# Side-chain substitutions in a minibinder against a Nocardia STAS domain protein

The target is a STAS domain-containing protein from Nocardia: MSTVSLAHSHIANEMPGRRSRCTPNGNGRRTAGTGSTDCLIIAVTGELDMNGLPAFRTALSVAVDAAPPTVIVDLRHTRFLSVRNAVVLLDAVQRATRRGVGILVPNAPPAVERVLDVTGVRTLVHREPDPSSS

The starting design is a 73-residue minibinder: PEERRLMLMTLERLKEFIRFLRRLGIRLTIEITDGLLRITFEDDDSIVYNPNHNRVRFSWRIFEEFLRERLAA

Backbone model:
Amino acid sequence: MSTVSLAHSHIANEMPGRRSRCTPNGNGRRTAGTGSTDCLIIAVTGELDMNGLPAFRTALSVAVDAAPPTVIVDLRHTRFLSVRNAVVLLDAVQRATRRGVGILVPNAPPAVERVLDVTGVRTLVHREPDPSSS
Amino acid sequence: PEERRLMLMTLERLKEFIRFLRRLGIRLTIEITDGLLRITFEDDDSIVYNPNHNRVRFSWRIFEEFLRERLAA
């Protein structure tokens, strides 16, 4: 906090209980038992086509640069994923691996899953570590 | 309507802001809709970044404090 020399008196110090969580939906407070469960979530809603390519590239670049232990790319509400955006994701996964950043991609609608499969993204990323949800 | 302001923001400045928020323990989510990035803090405040124009619209005091520190002479 003080290392940034920002006017921190009015920022995070005044907001107790704030923490990053790896869960894309449930804001259930995860116990930081491992000390590294914090993450960044990139959520895409609607269609991720050519119009969204700059935004998707930017979001991935920002998230990987921040180097959290985990980045969740939440495509659960994505109706369409272009092959070009999937390739952008593939490139980001490879760069994230070199930086020690894990990328998770939860189950997405079937059309999106098909694109993840044909581009090879699905084989490089895990879905979610929560197999016991009912 | 001074709650939302427009300004130029480079990708590198955006990265610095995100790193700043994470250092402070602020929970954030990046949402992509219609080609824009919405970065949400504390569940209800946000900035919206347009990557095609390197522009941000914001209504959050923490973002202003970040900018003030960077602009301090």

The site is a target strand, L40 to T45, and the neighboring helix, N51 to A66. The binder's second strand pairs with that strand through backbone hydrogen bonds from I30 and I32 to target I41, A43 and T45. Its first helix lies against the target helix, with L14 and I18 on target V62 and K15 hydrogen-bonded to target S61. Binder R19 and R22 form salt bridges with target D65 and D38, respectively, while binder L37, Y49 and P51 cover the stretch around target A55 and T58.

All structures and changes in binding here are computational predictions, and none has been checked by measurement. Each mutant is built on, and compared with, the best design so far, called the baseline.

## R22D+F66M

R22D+F66M underperforms badly in silico, and no reliable complex emerges. In the baseline, R22 on the binder's first helix pairs with target D38 and rests against target P68. Aspartate would put a negative charge near another one, a plausible cause. However, F66M, away from the target in the second helix, could also disturb the fold.

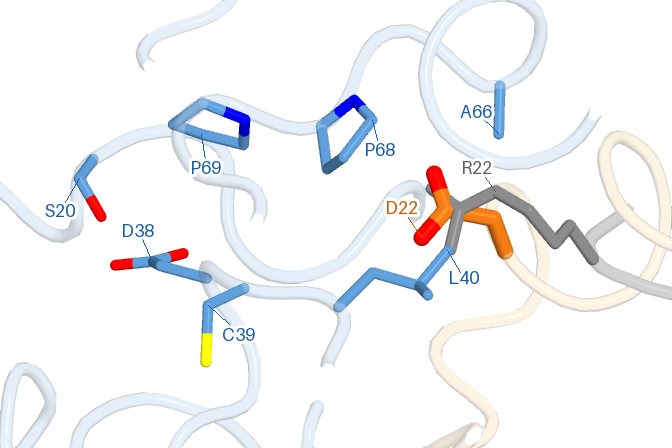
R22D near target D38 and P68, with the old side chain in gray, the new one in orange and target residues in blue. The close-ups each come from a single predicted structure, whose polar contacts are dashed; some don't hold up in repeat predictions, and the text doesn't count them.

## I32V+L37Y

This pair also falls far short of the baseline in silico, with no dependable binding mode. Binder I32 normally reaches target V44, A55, F56 and A59, while L37, on the third strand, lies against target A55, T58 and A59. Valine removes a little bulk and tyrosine adds a lot. Crowding against the helix seems likely, but this mutant cannot separate the two.

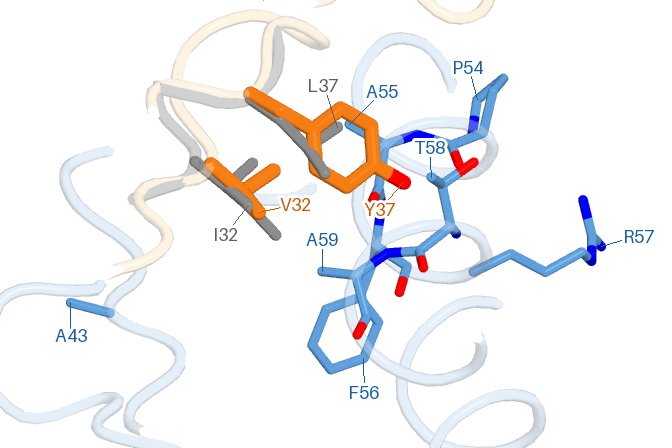
I32V+L37Y laid onto the baseline pose, near target A55, F56, T58 and A59.

## L37Y+E42D+E65V

The triple mutant underperforms by a wide margin in silico and cannot be placed with confidence. E42D shortens a binder side chain that paired with target R18, and E65V lies outside the interface. L37Y is common to this mutant and the previous one, which suggests that a large ring fits poorly against target A55 and A59.

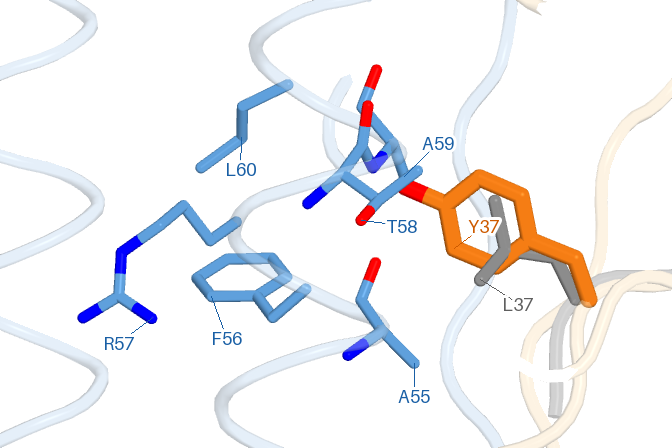
L37Y laid onto the baseline pose, facing target A55, T58 and A59.

## L28F+I32V

L28F+I32V outperforms the starting design in silico and becomes the baseline. Binder F28, in the loop before the pairing strand, offers target L40 a broader hydrophobic surface than leucine did. V32 keeps the backbone hydrogen bonds and still meets target A55 and F56, though no longer V44 or A59. As the binder settles, its E31 gains a hydrogen bond to target T45 and its L37 leaves target A55.

Neither substitution can claim the gain alone. Valine is evidently tolerated here, adding to the suspicion against L37Y.

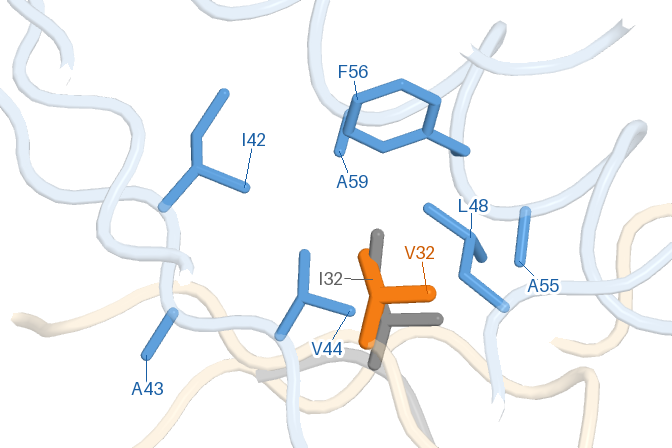
I32V near target V44, A55 and F56, with the old binder laid onto the new pose.

## K15L+V32L

With K15L+V32L, the design underperforms severely in silico and has no trustworthy docked structure. Binder K15 hydrogen-bonds to target S61 and lies along V62 and D65, and leucine has neither its polar tip nor its charge. At binder position 32, leucine replaces a β-branched residue well suited to a strand. Either change could be responsible.

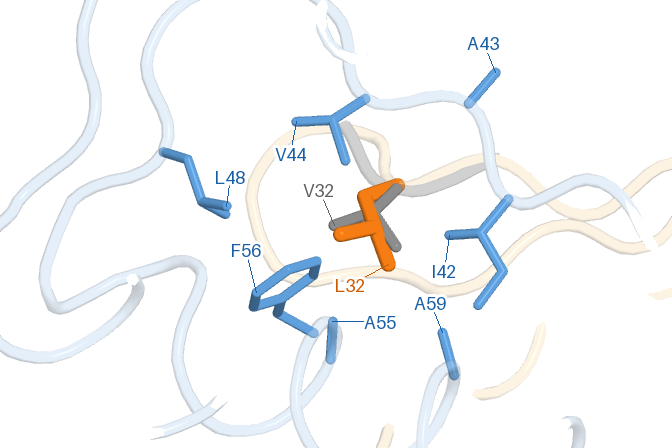
V32L laid onto the baseline pose, near target A43, A55 and F56.

## R27Y

R27Y performs on a par with the baseline in silico and is not kept. The arginine in this binder loop has no lasting target contact in the current baseline, and tyrosine only grazes target P24 and N25. The position seems too peripheral for either to matter much.

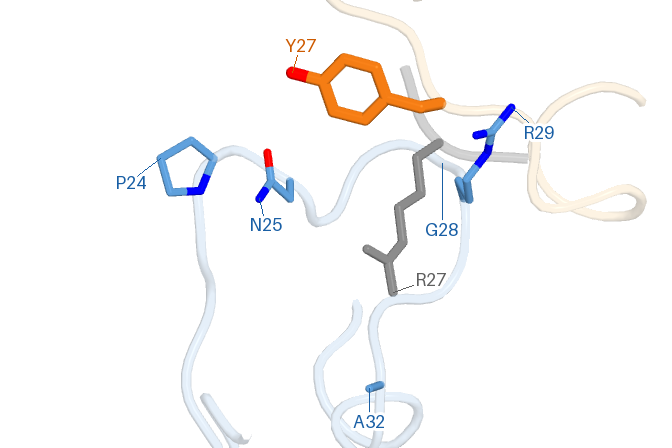
R27Y beside target P24 and N25.

## L37V

On its own, L37V outperforms in silico, so it is carried forward. Leucine touched target T58 and A59, whereas valine touches A55 and T58. The binder repositions, bringing its I30 against target A59. A compact side chain probably lets the binder's sheet sit more snugly against the helix, which also fits the results with tyrosine.

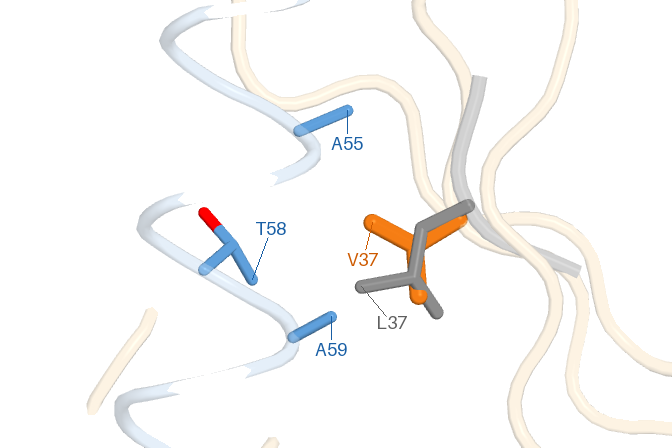
L37V against target A55, T58 and A59, with the old binder laid onto the new pose.

## G35N+I39F

G35N+I39F outperforms the baseline in silico and replaces it. Binder N35, like the loop glycine before it, only brushes target N51, G52 and A55. The clearer change is on the third strand, where F39 reaches target V62 and isoleucine did not.

That added hydrophobic contact may explain the gain, although it is not tested separately. The adjustment also costs contacts: binder T29 loosens from target I41, I30 leaves target A59, and T33 loses a hydrogen bond to target T45.

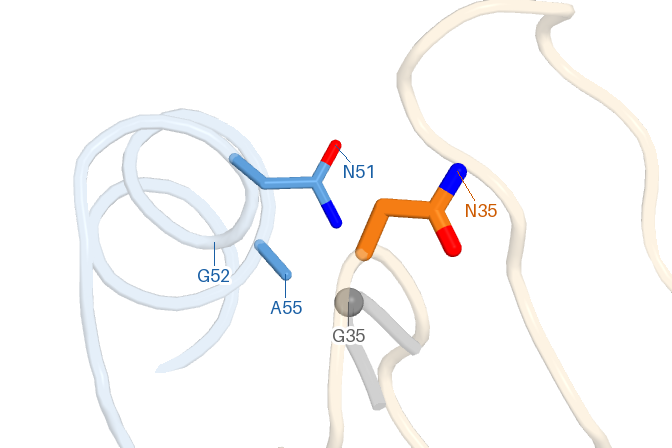
G35N near target N51, G52 and A55.

## M7P+L11E

This combination underperforms in silico. Binder L11, on the first helix, only skims target T58, S61 and V62, and glutamate adds a hydrogen bond to S61. Position 7 stays clear of the target with either residue. The contacts do not explain the decline, though proline could distort the binder's first strand.

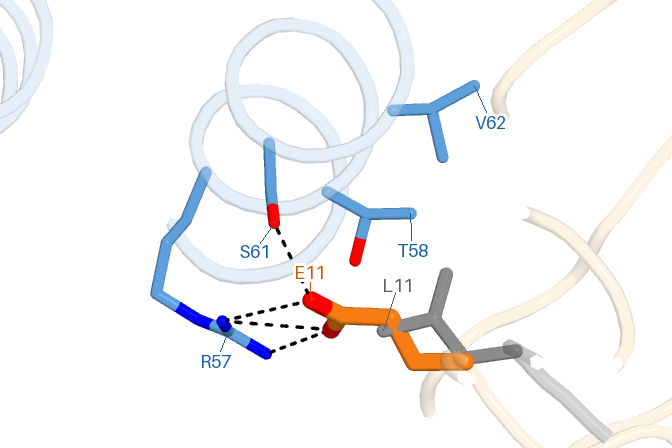
L11E near target R57, T58, S61 and V62.

## M9A+R61G

M9A+R61G likewise underperforms in silico. Neither binder position contacts the target consistently, before or after, so any cause is probably indirect. Glycine could weaken the second helix, or alanine could remove internal packing supplied by the loop methionine.

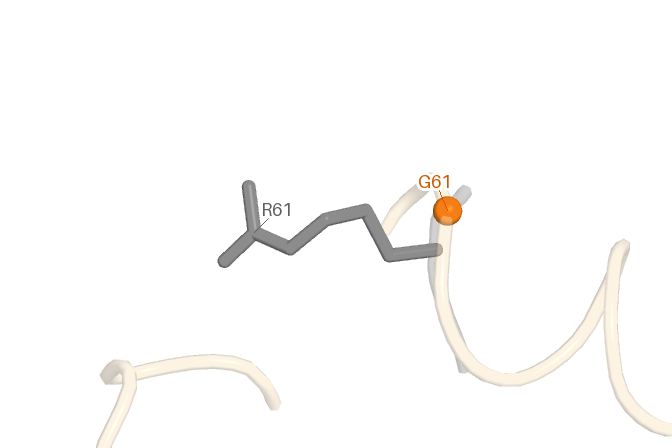
R61G with the old binder laid onto the new pose, and no target residue close enough to draw.

## L11E

Alone, L11E is level with the baseline in silico and is not retained. In place of leucine's marginal contacts, glutamate forms a salt bridge with target R57, hydrogen-bonds to S61 and rests on T58. The cost of stripping water from a charged group may offset these gains. This result points to M7P as the liability in M7P+L11E.

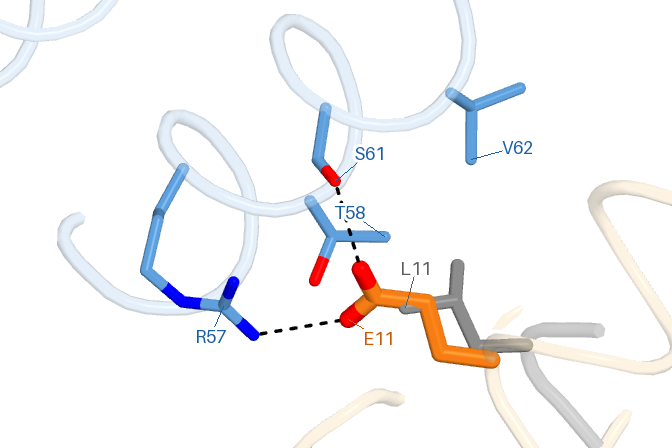
L11E alongside target R57, T58 and S61.

## T29I

T29I makes no appreciable difference in silico, so the baseline stands. Threonine and isoleucine both suit the binder's pairing strand, and both make only glancing contact with target I41. Elsewhere, binder T33 hydrogen-bonds to target T45, and N35 meets target N51 and hydrogen-bonds to the G52 backbone, without a net predicted benefit.

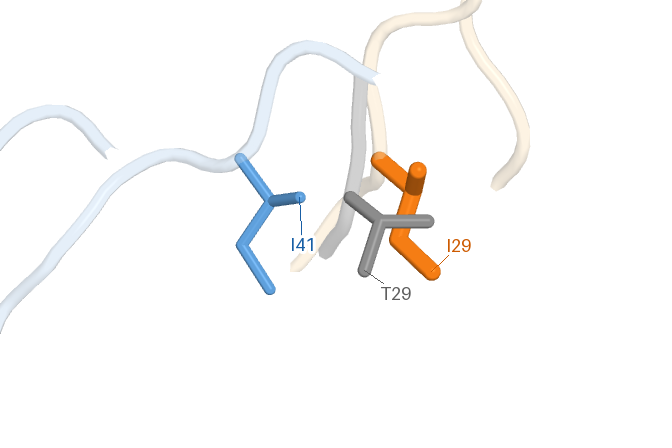
T29I next to target I41.

## T33K+W60E+R70L

Together, these three outperform in silico and form the next baseline. At the end of the pairing strand, binder K33 lies against target T45, where threonine had no stable contact. Binder E31 hydrogen-bonds to target T45, V32 reaches target V44, and N35 settles against target N51.

This end of the interface appears better seated, perhaps helped by lysine's long aliphatic stem. W60E and R70L are away from the target but could contribute through the fold.

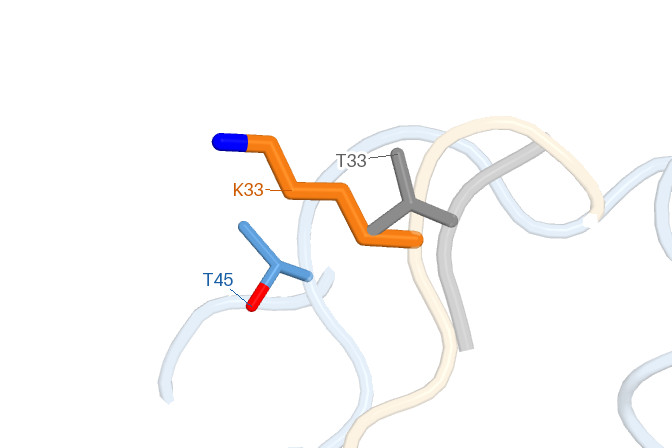
T33K beside target T45.

## M9A+L11E

M9A+L11E underperforms the updated baseline in silico. Binder E11 again engages target R57, T58 and S61, which leucine hardly did, while position 9 remains off the interface. Since L11E alone was neutral on the previous baseline and both M9A mutants lose ground, the methionine may have a structural role.

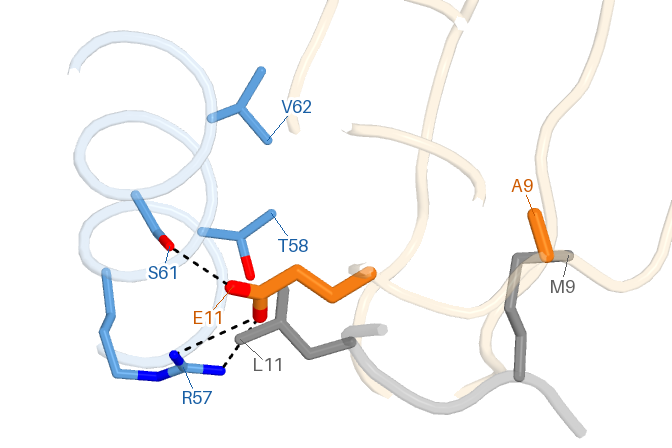
L11E+M9A, with target R57, T58, S61 and V62.

## G25R+T29I+T40I

This set roughly matches the baseline in silico and is dropped. Binder position 29 trades threonine's contact with target R18 for isoleucine's with target I41, and positions 25 and 40 do not engage the target. Binder I30 gains target A59 as V37 loses it, and the hydrogen bond from E31 to target T45 disappears. The exchanges seem to cancel.

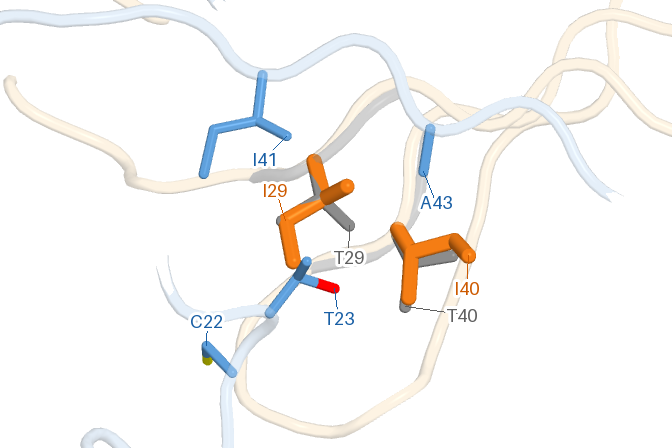
T29I+T40I near target T23, I41 and A43, with the old binder laid onto the new pose.

## E2I+L11E+S59G+F63I

These four substitutions outperform in silico and are all carried forward. Replacing the loosely placed leucine, binder E11 pairs with target R57, rests on T58 and hydrogen-bonds to both T58 and S61. The other three make no persistent target contact. Because L11E was neutral alone, it cannot simply take the credit. The remote changes may help position it or improve the fold independently.

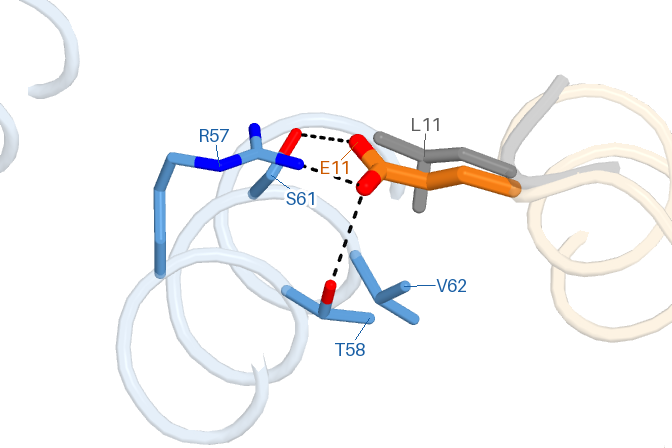
L11E among target R57, T58, S61 and V62.

## R23W+T29Q

R23W+T29Q underperforms in silico. Binder Q29 is as loosely associated with target I41 as threonine was, and position 23 in the first helix stays off the target. The contacts offer no explanation. Losing β-branching in the strand or exposing a tryptophan might be unfavorable.

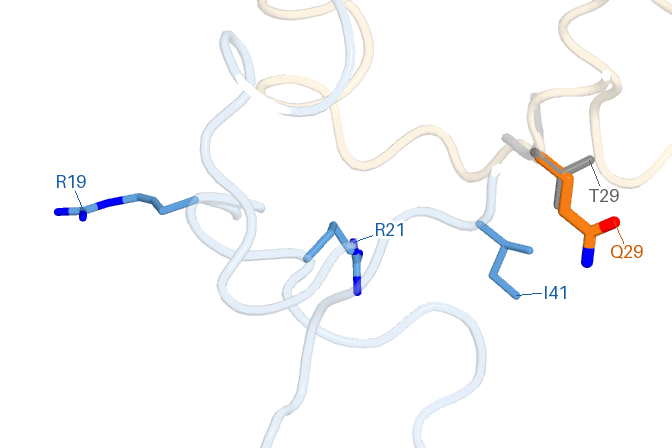
T29Q near target R19, R21 and I41.

## L24T+K33Q+F41I

Here the mutant underperforms sharply in silico. Binder Q33 retains lysine's contact with target T45, and positions 24 and 41 lie outside the interface before and after. Yet the binder moves, and its E11 loses both packing and hydrogen bonding with target T58. L24T and F41I shrink hydrophobic side chains and may undermine the binder's core, although K33Q cannot be excluded.

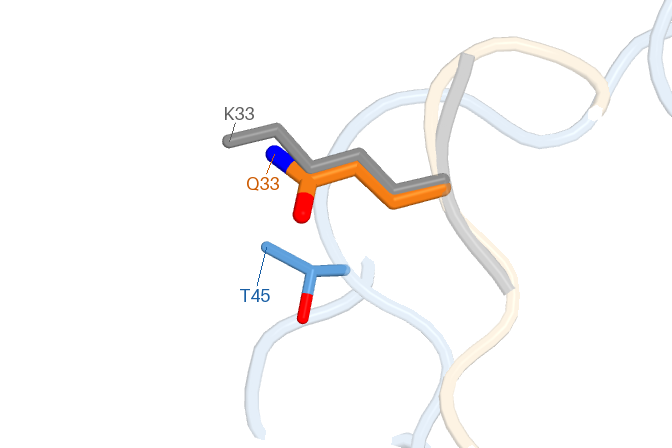
K33Q beside target T45, with the old binder laid onto the new pose.

## I18S+R23K+T29I+I30V

This mutant also underperforms heavily in silico. Binder I18 sat against target V62, which the small, polar serine scarcely reaches. V30 preserves the strand pairing and contact with target I42, and takes up target A59 as binder V37 loses it. Binder I29 meets target I41, R22 gains target A66, and position 23 remains uninvolved.

Uncovering V62 is the likeliest problem, given that T29I was neutral earlier and the other substitutions are conservative, but I18S is not isolated.

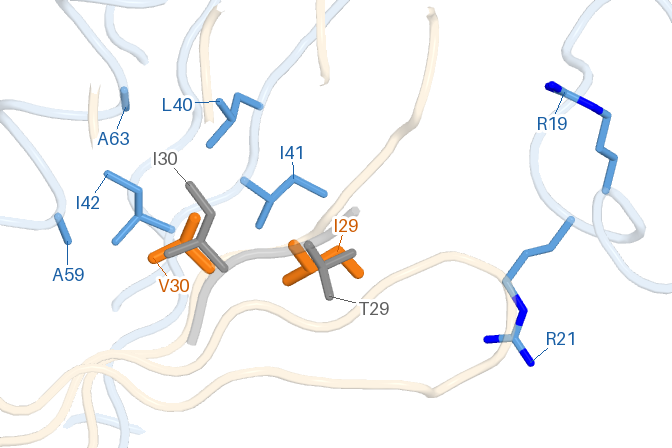
I30V+T29I near target I41, I42 and A59.

## The resulting design

The best design is the baseline established by E2I+L11E+S59G+F63I, which also carries L28F+I32V+T33K+G35N+L37V+I39F+W60E+R70L. It far outperforms the start in silico, and its interface is predicted with confidence.

Final sequence: PIERRLMLMTEERLKEFIRFLRRLGIRFTIEVKDNLVRFTFEDDDSIVYNPNHNRVRFGERIIEEFLRELLAA

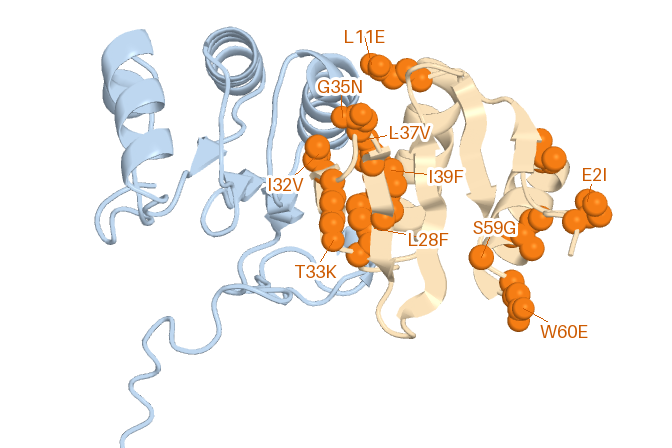
The whole final complex, with the target in pale blue, the binder in pale orange and side chains that differ from the start as orange spheres.

## What this target wants from a binder

The predictions favor a strand that pairs with target I41, A43 and T45, with β-branched hydrophobic residues at binder positions 30 and 32. Binder F28 covers target L40, while E31 and K33 meet target T45.

Against the target helix, they favor a compact valine at binder position 37, the only substitution that gives a predicted gain alone. Target V62 suits a hydrophobic cluster, here binder L14, I18 and F39. Binder Y49 and P51 complete the cover over target T58, P54 and A55.

Around the rim, the favored design has complementary charges: binder R19 with target D65, R22 with target D38, and E11 with target R57, though E11 is neutral in isolation. Binder K15 hydrogen-bonds to target S61, and N35 to the target G52 backbone. Positions 27 and 29 tolerate some change.

The predictions argue against a bulky ring at binder position 37. More tentatively, since these changes come only in combinations, they disfavor an acid at 22, a small polar residue at 18, leucine at 15 or 32, proline at 7, and shrinking M9, L24 or F41, which may support the binder's own fold.